User: Which surface of the DUF1064 domain-containing protein does this nanobody cover?

Target: MDGYTFDSLSEARRYGELKIEELAGNISALKVHPRFCLDVNGVHVCDYEADFTYCRNGRFVVEDVKSTATVTRLYRVKKKLMLAVLGITIQEVYGT

Starting nanobody: EVQLVESGGGLVQAGGSLRLSCVASGITVRYAALAWYRQPPGNERDWVATIAVGKITYADSVKGRFTVSRDNAKNTLYLQMNSLEPEDTATYYCWDNQNRIWGQGTLVTVSS

Modelled complex:
């Protein structure tokens, strides 16, 4: 889909929805699989790869498409680091 | 193409102040996670400060003396350095967390 490879049908479906919103002008700067360095006081701990980032109503959104089966221990640690290190609360979107 | 261009370095007496600028292109500073690093002569790069969407953090050695800020209209990151010490002598670099791009650096020399 537009040269991207998605990890699930839910992620691919969400991309289609976000692309429609971008074309309609409701969001901007849509990125797929953006990576964040999670460094604590200059020491690299890990990377976090979000599903999407975009801007909506002047706010920067970091989005991850989840199901109950994909909320792993490692994901929960990275979610905490995103908040603690970068001040970013991940928007979790559950596939239906 | 992402580019970061530092400026504002120079020679300053101990106790003085200096403000560095990092002008960005190819990214929007408002939404970026950016950092300042410094490399003292003959040493490795040391982390100075990070500014992200919801958080600003500083190395212990600069807390209370240095302030990071940004001007979104000018797409520019700033480092205000006060109470400078000779140990602050270094080349200062701007760094983009997401694209992993360095600027070319600007030299700060603090004389005693």

Model: It covers a largely nonpolar patch. The target's strand residues Phe36, Cys37, Cys55 and Phe60 lie there, along with Leu86 at the end of a helix and Ile88 just beyond. The target's Arg35 and Asp47 add charge. Numbering runs sequentially along each chain, without an antibody scheme. The structures and binding effects are all computed, and however believable, none is a measurement.

User: What does R30K do in the binder's CDR1?

Model: The variant scores level with its parent, the best design so far, and is not kept. Lysine preserves the positive charge and, like arginine, only grazes the target's Gly58. The binder's Val53 loses contact with the target's Ile88, at no evident cost.

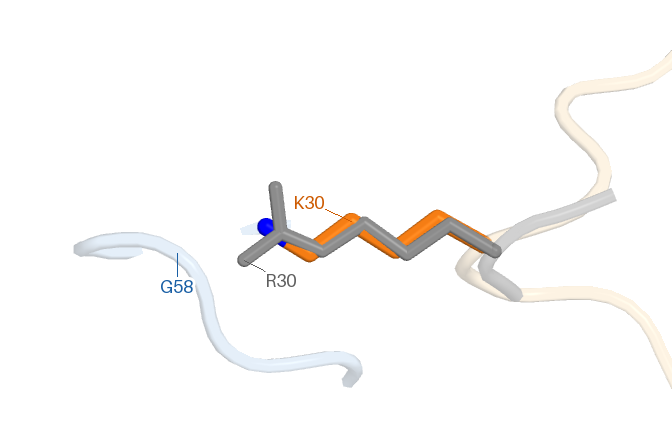
R30K near the target's Gly58, with the old side chain gray, the new one orange and target residues blue. Each close-up shows one of several predicted models, with close polar atoms joined by dashes; the text goes by what most predictions agree on, which may be fewer bonds.

User: What about V53N with R100S?

Model: The pair is expected to hurt, so the parent stays. In CDR2, Val53 rests against the target's Phe60 and Ile88. In CDR3, Arg100 lies on the target's Cys37 and forms a salt bridge with its Asp47, despite the like charge of its Arg35 nearby. The variant cannot be placed reliably, and either the polar asparagine or the lost charge could be responsible.

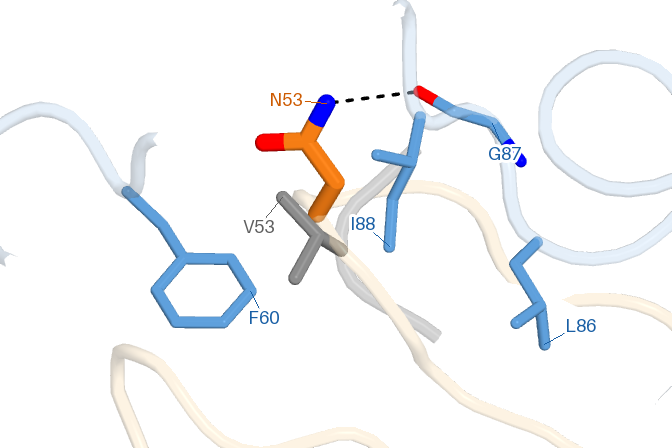
V53N with the target's Phe60, Leu86, Gly87 and Ile88.

User: And Y31I with A52S?

Model: The modelled interaction gets stronger, and this becomes the parent. Ile31 in CDR1 keeps tyrosine's contacts with the target's Cys55 and Phe60. Ser52 in CDR2 still touches the target's Leu86 and adds a hydrogen bond to its backbone, while the binder's Gly54 loses its own backbone bond to that residue. A small hydroxyl plausibly suits this spot, but the two replacements cannot be credited separately.

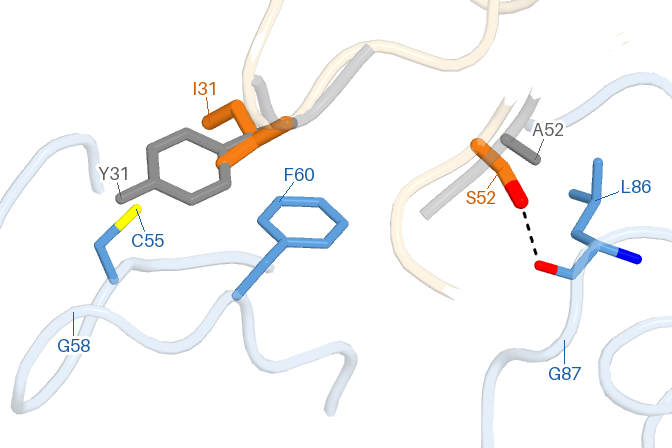
Y31I and A52S with the target's Cys55, Gly58, Phe60, Leu86 and Gly87.

User: How do T50I and R100N fare together?

Model: They score far below the parent and are dropped. The binder's Thr50 only brushes the target's Leu86, whereas Arg100 supplies the salt bridge, which neutral asparagine cannot form. With no dependable structure for the variant, harm from isoleucine also remains possible.

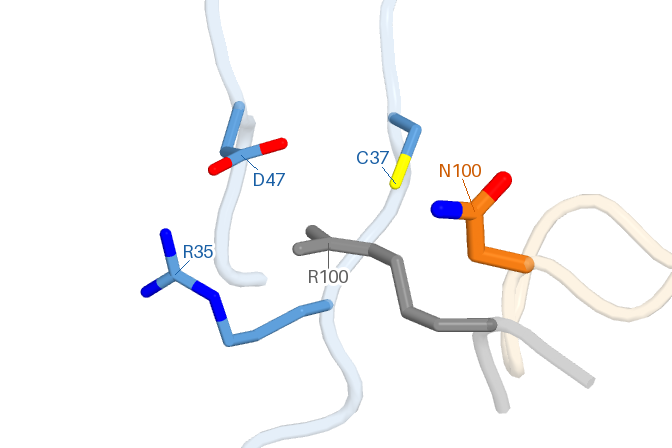
R100N with the target's Arg35, Cys37 and Asp47.

User: What does R100G do alone?

Model: It is predicted to destabilize the complex severely, and the parent stands. The variant's position is uncertain, but glycine has no side chain to cover the target's Cys37 or reach its Asp47. Those contacts apparently outweigh any repulsion from its Arg35.

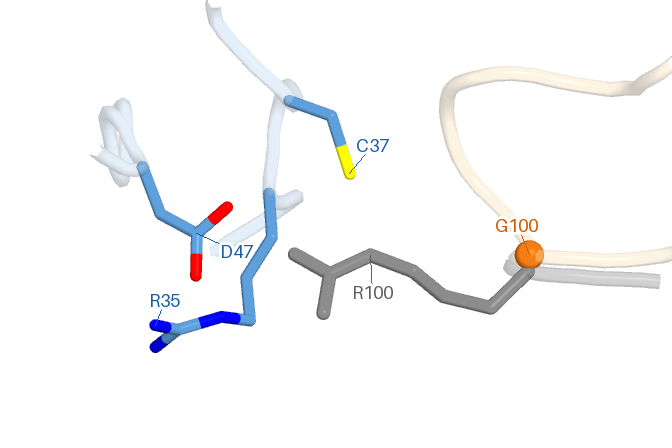
R100G with the target's Arg35, Cys37 and Asp47.

User: What happens with R30Y and R100Y?

Model: This variant is much less likely to bind, by the model, and is discarded. In the current parent, Arg30 donates a hydrogen bond to the backbone of the target's Gly58. No trustworthy arrangement emerges with the tyrosines. Bulk at binder position 100 may be no substitute for charge, though the paired change clouds that inference.

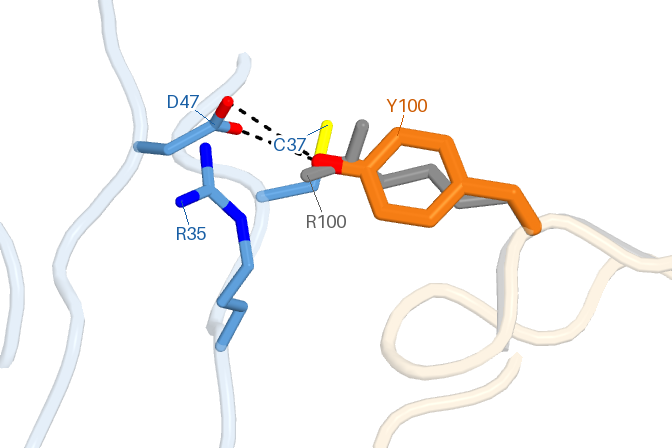
R100Y with the target's Arg35, Cys37 and Asp47.

User: And G54P in CDR2?

Model: The modelled interaction gets much weaker, so glycine stays. It only skims the target's Leu86 and Gly87, and the variant has no reliable placement, so contacts explain little. Proline's ring may prevent a backbone shape this loop needs.

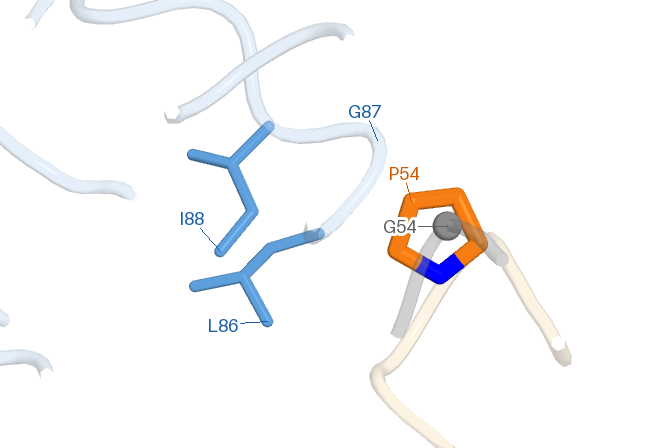
G54P with the target's Leu86, Gly87 and Ile88.

User: What comes of R30E with I31F?

Model: The pair is expected to make little difference and is not adopted. Glu30 loses the hydrogen bond to the target's Gly58, while Phe31 touches that glycine as well as the target's Cys55 and Phe60. The binder's Val53 slips off the target's Ile88. Both positions may be tolerant, or their effects may cancel.

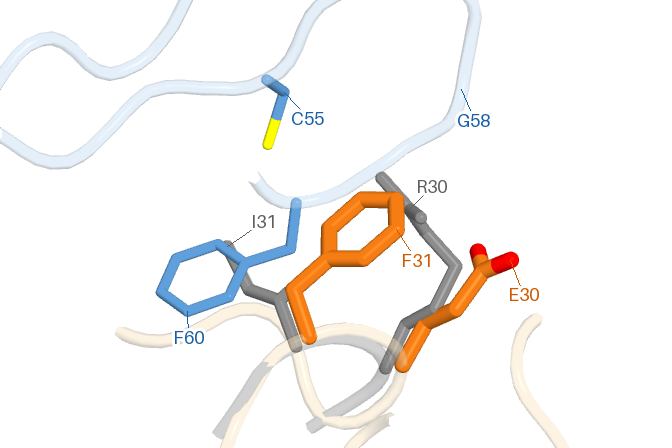
I31F and R30E with the target's Cys55, Gly58 and Phe60.

User: How about S52M with G54R?

Model: They are expected to hurt badly, and neither is kept. Methionine lacks the hydroxyl that Ser52 offers the backbone of the target's Leu86, and arginine adds bulk where Gly54 has none. Crowding is a reasonable guess, although the variant's geometry is unresolved.

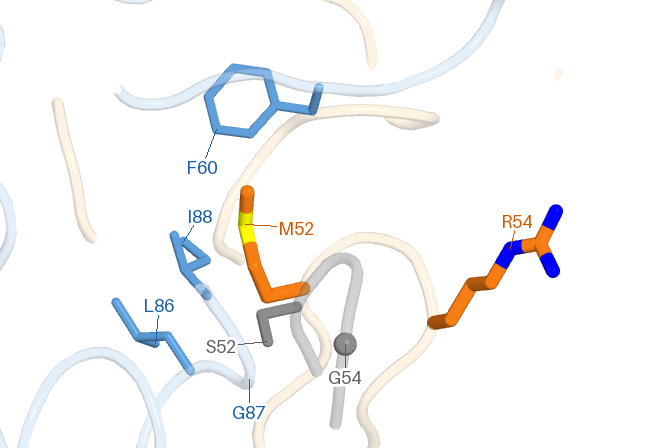
S52M and G54R with the target's Phe60, Leu86, Gly87 and Ile88.

User: What is the effect of R100A?

Model: It scores far below the parent, which is retained. No convincing complex is predicted. Alanine restricts the backbone more than glycine does, yet also does poorly, which points to the loss of arginine's reach and charge toward the target's Asp47 rather than to loop flexibility.

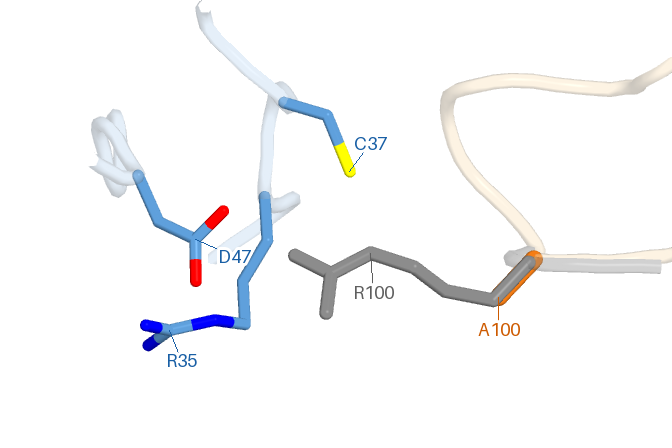
R100A with the target's Arg35, Cys37 and Asp47.

User: And S52Y with N97W?

Model: Together they are predicted to destabilize the complex greatly and are set aside. The binder's Ser52 and Asn97 hydrogen-bond to the target's backbone at Leu86 and Cys37, respectively. Large rings probably cannot reproduce such close approaches, but the variant's placement is too doubtful to show which one interferes.

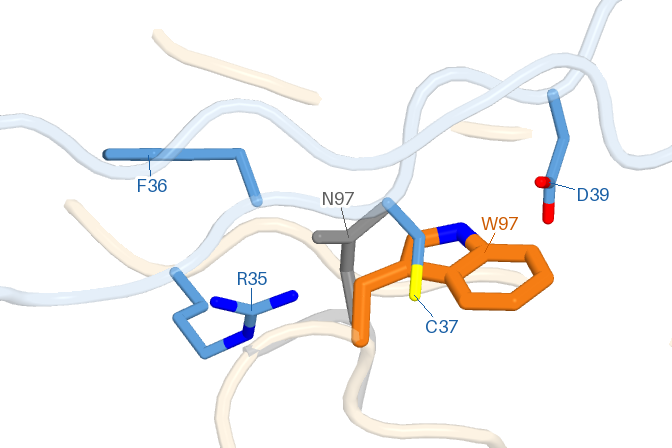
N97W, overlaid on the parent's pose, with the target's Arg35, Phe36, Cys37 and Asp39.

User: What does N97I do in CDR3?

Model: The modelled interaction gets weaker, so asparagine remains. Isoleucine touches the target's Phe36 and Cys37 but gives up the hydrogen bond to the latter's backbone. The binder's Trp95 also loses contact with that cysteine. Extra nonpolar contact seems not to repay these losses.

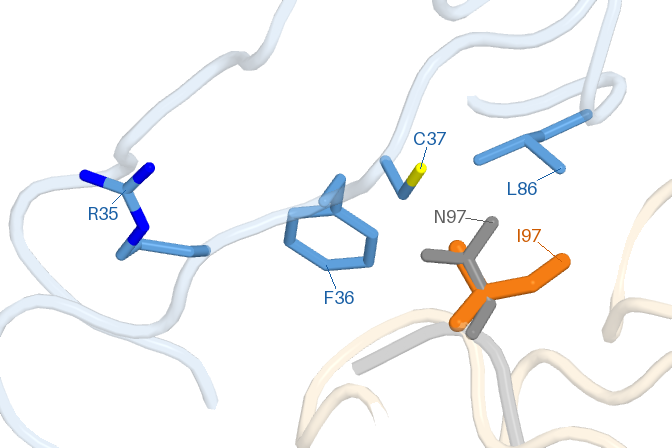
N97I with the target's Arg35, Phe36, Cys37 and Leu86.

User: How does V53L turn out?

Model: By the model, it is far less likely to bind, and valine stays. Leucine is also hydrophobic, but it is longer and branches farther from the backbone. The space by the target's Phe60 and Ile88 may demand valine's shape, though there is no credible structure of the variant to confirm a clash.

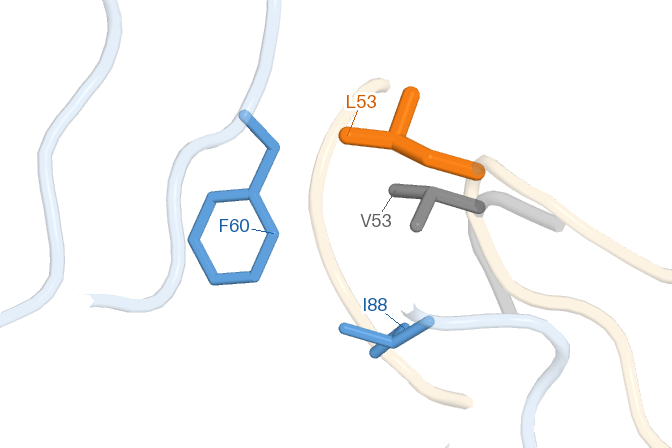
V53L with the target's Phe60 and Ile88.

User: What about Q98V in CDR3?

Model: It is expected to help greatly and is carried forward. Glutamine touches the target's Phe36, whereas valine meets both that ring and the target's Pro34. The binder's Lys55 also gains contact with the target's Leu86. A compact hydrocarbon probably matches the two nonpolar rings better than a flexible amide does.

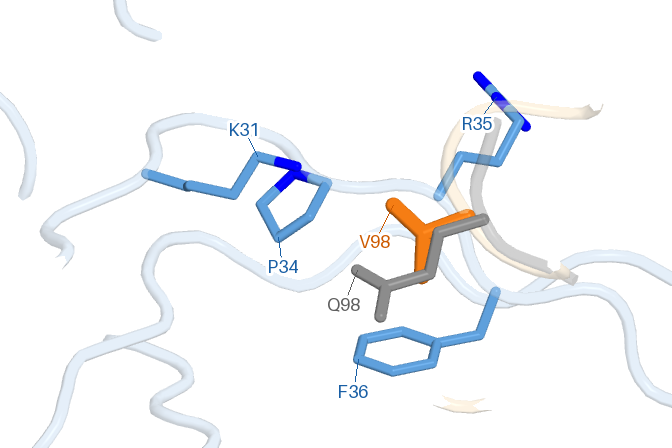
Q98V with the target's Lys31, Pro34, Arg35 and Phe36.

User: And S52T with G54N?

Model: The variant scores below the new parent and is not taken up. Thr52 preserves serine's contacts with the target's Leu86. Asn54 adds a hydrogen bond to the backbone of the target's Gly87, which the binder's Lys55 now touches too, while Val53 loses the target's Ile88. That loss also occurs in neutral variants, so the contacts leave the decline unexplained.

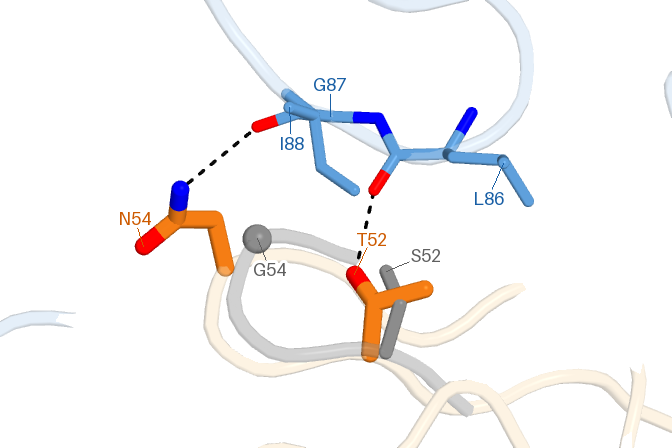
S52T and G54N with the target's Leu86, Gly87 and Ile88.

User: What does A33V do in CDR1?

Model: It is predicted to stabilize the complex, giving a new parent. Alanine makes no lasting contact, but valine reaches the target's Phe36 and Leu86. Its two extra methyl groups likely fill a nonpolar gap between strand and helix.

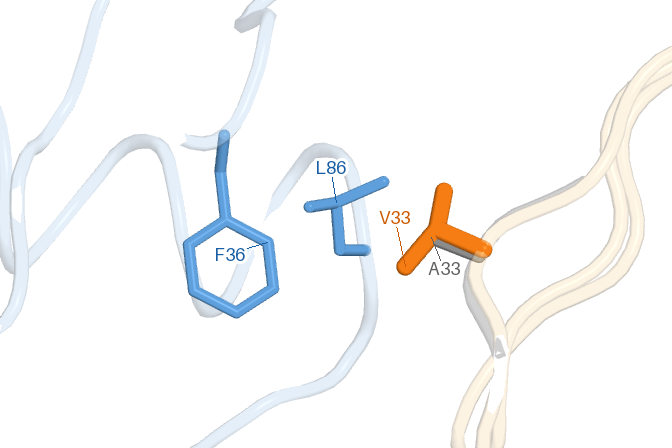
A33V with the target's Phe36 and Leu86.

User: And R30A?

Model: The modelled interaction is essentially unchanged, and the parent is kept. Alanine loses the hydrogen bond to the target's Gly58 and makes no steady contact, suggesting that this bond contributes little.

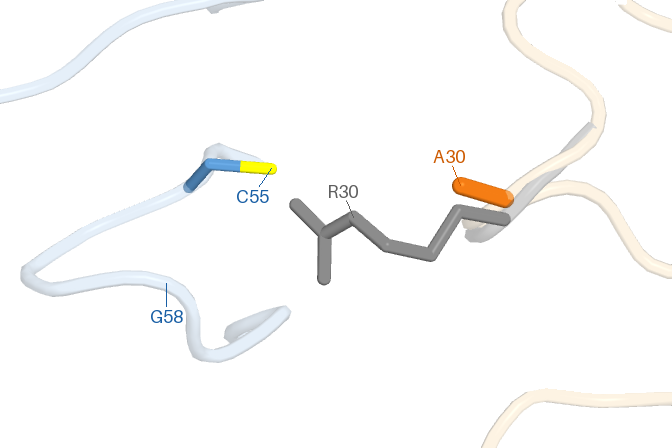
R30A with the target's Cys55 and Gly58.

User: Which design is best overall, and what does this target want?

Model: The best carries Y31I, A33V, A52S and Q98V. It scores far above the start, with a confidently predicted interface.

Final nanobody: EVQLVESGGGLVQAGGSLRLSCVASGITVRIAVLAWYRQPPGNERDWVATISVGKITYADSVKGRFTVSRDNAKNTLYLQMNSLEPEDTATYYCWDNVNRIWGQGTLVTVSS

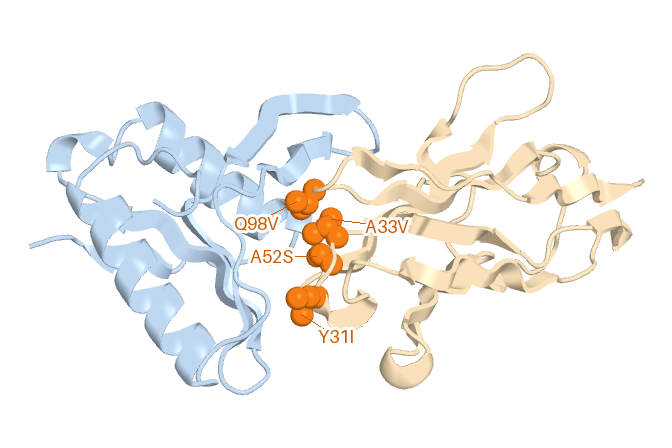
The final complex, with the target pale blue, the binder pale orange and side chains that differ from the start as orange spheres.

The predictions favor compact hydrophobic side chains on the binder: Val98 against the target's Pro34 and Phe36, Val33 between its Phe36 and Leu86, and Val53 against its Phe60 and Ile88. Binder position 31 also covers the target's Phe60 and appears to accept isoleucine or an aromatic ring.

They also favor a few polar anchors. The binder's Arg100 pairs with the target's Asp47 and, in the final design, hydrogen-bonds to the backbone of its Arg35. The binder's Asn97 bonds to the target's backbone at Cys37, and Ser52, though never tested alone, does so at Leu86.

Binder position 30 looks permissive. The changes to avoid, by the model, are removing Arg100, making position 97 nonpolar, lengthening Val53, putting proline at 54 and, less certainly, adding bulk at 52 or 54.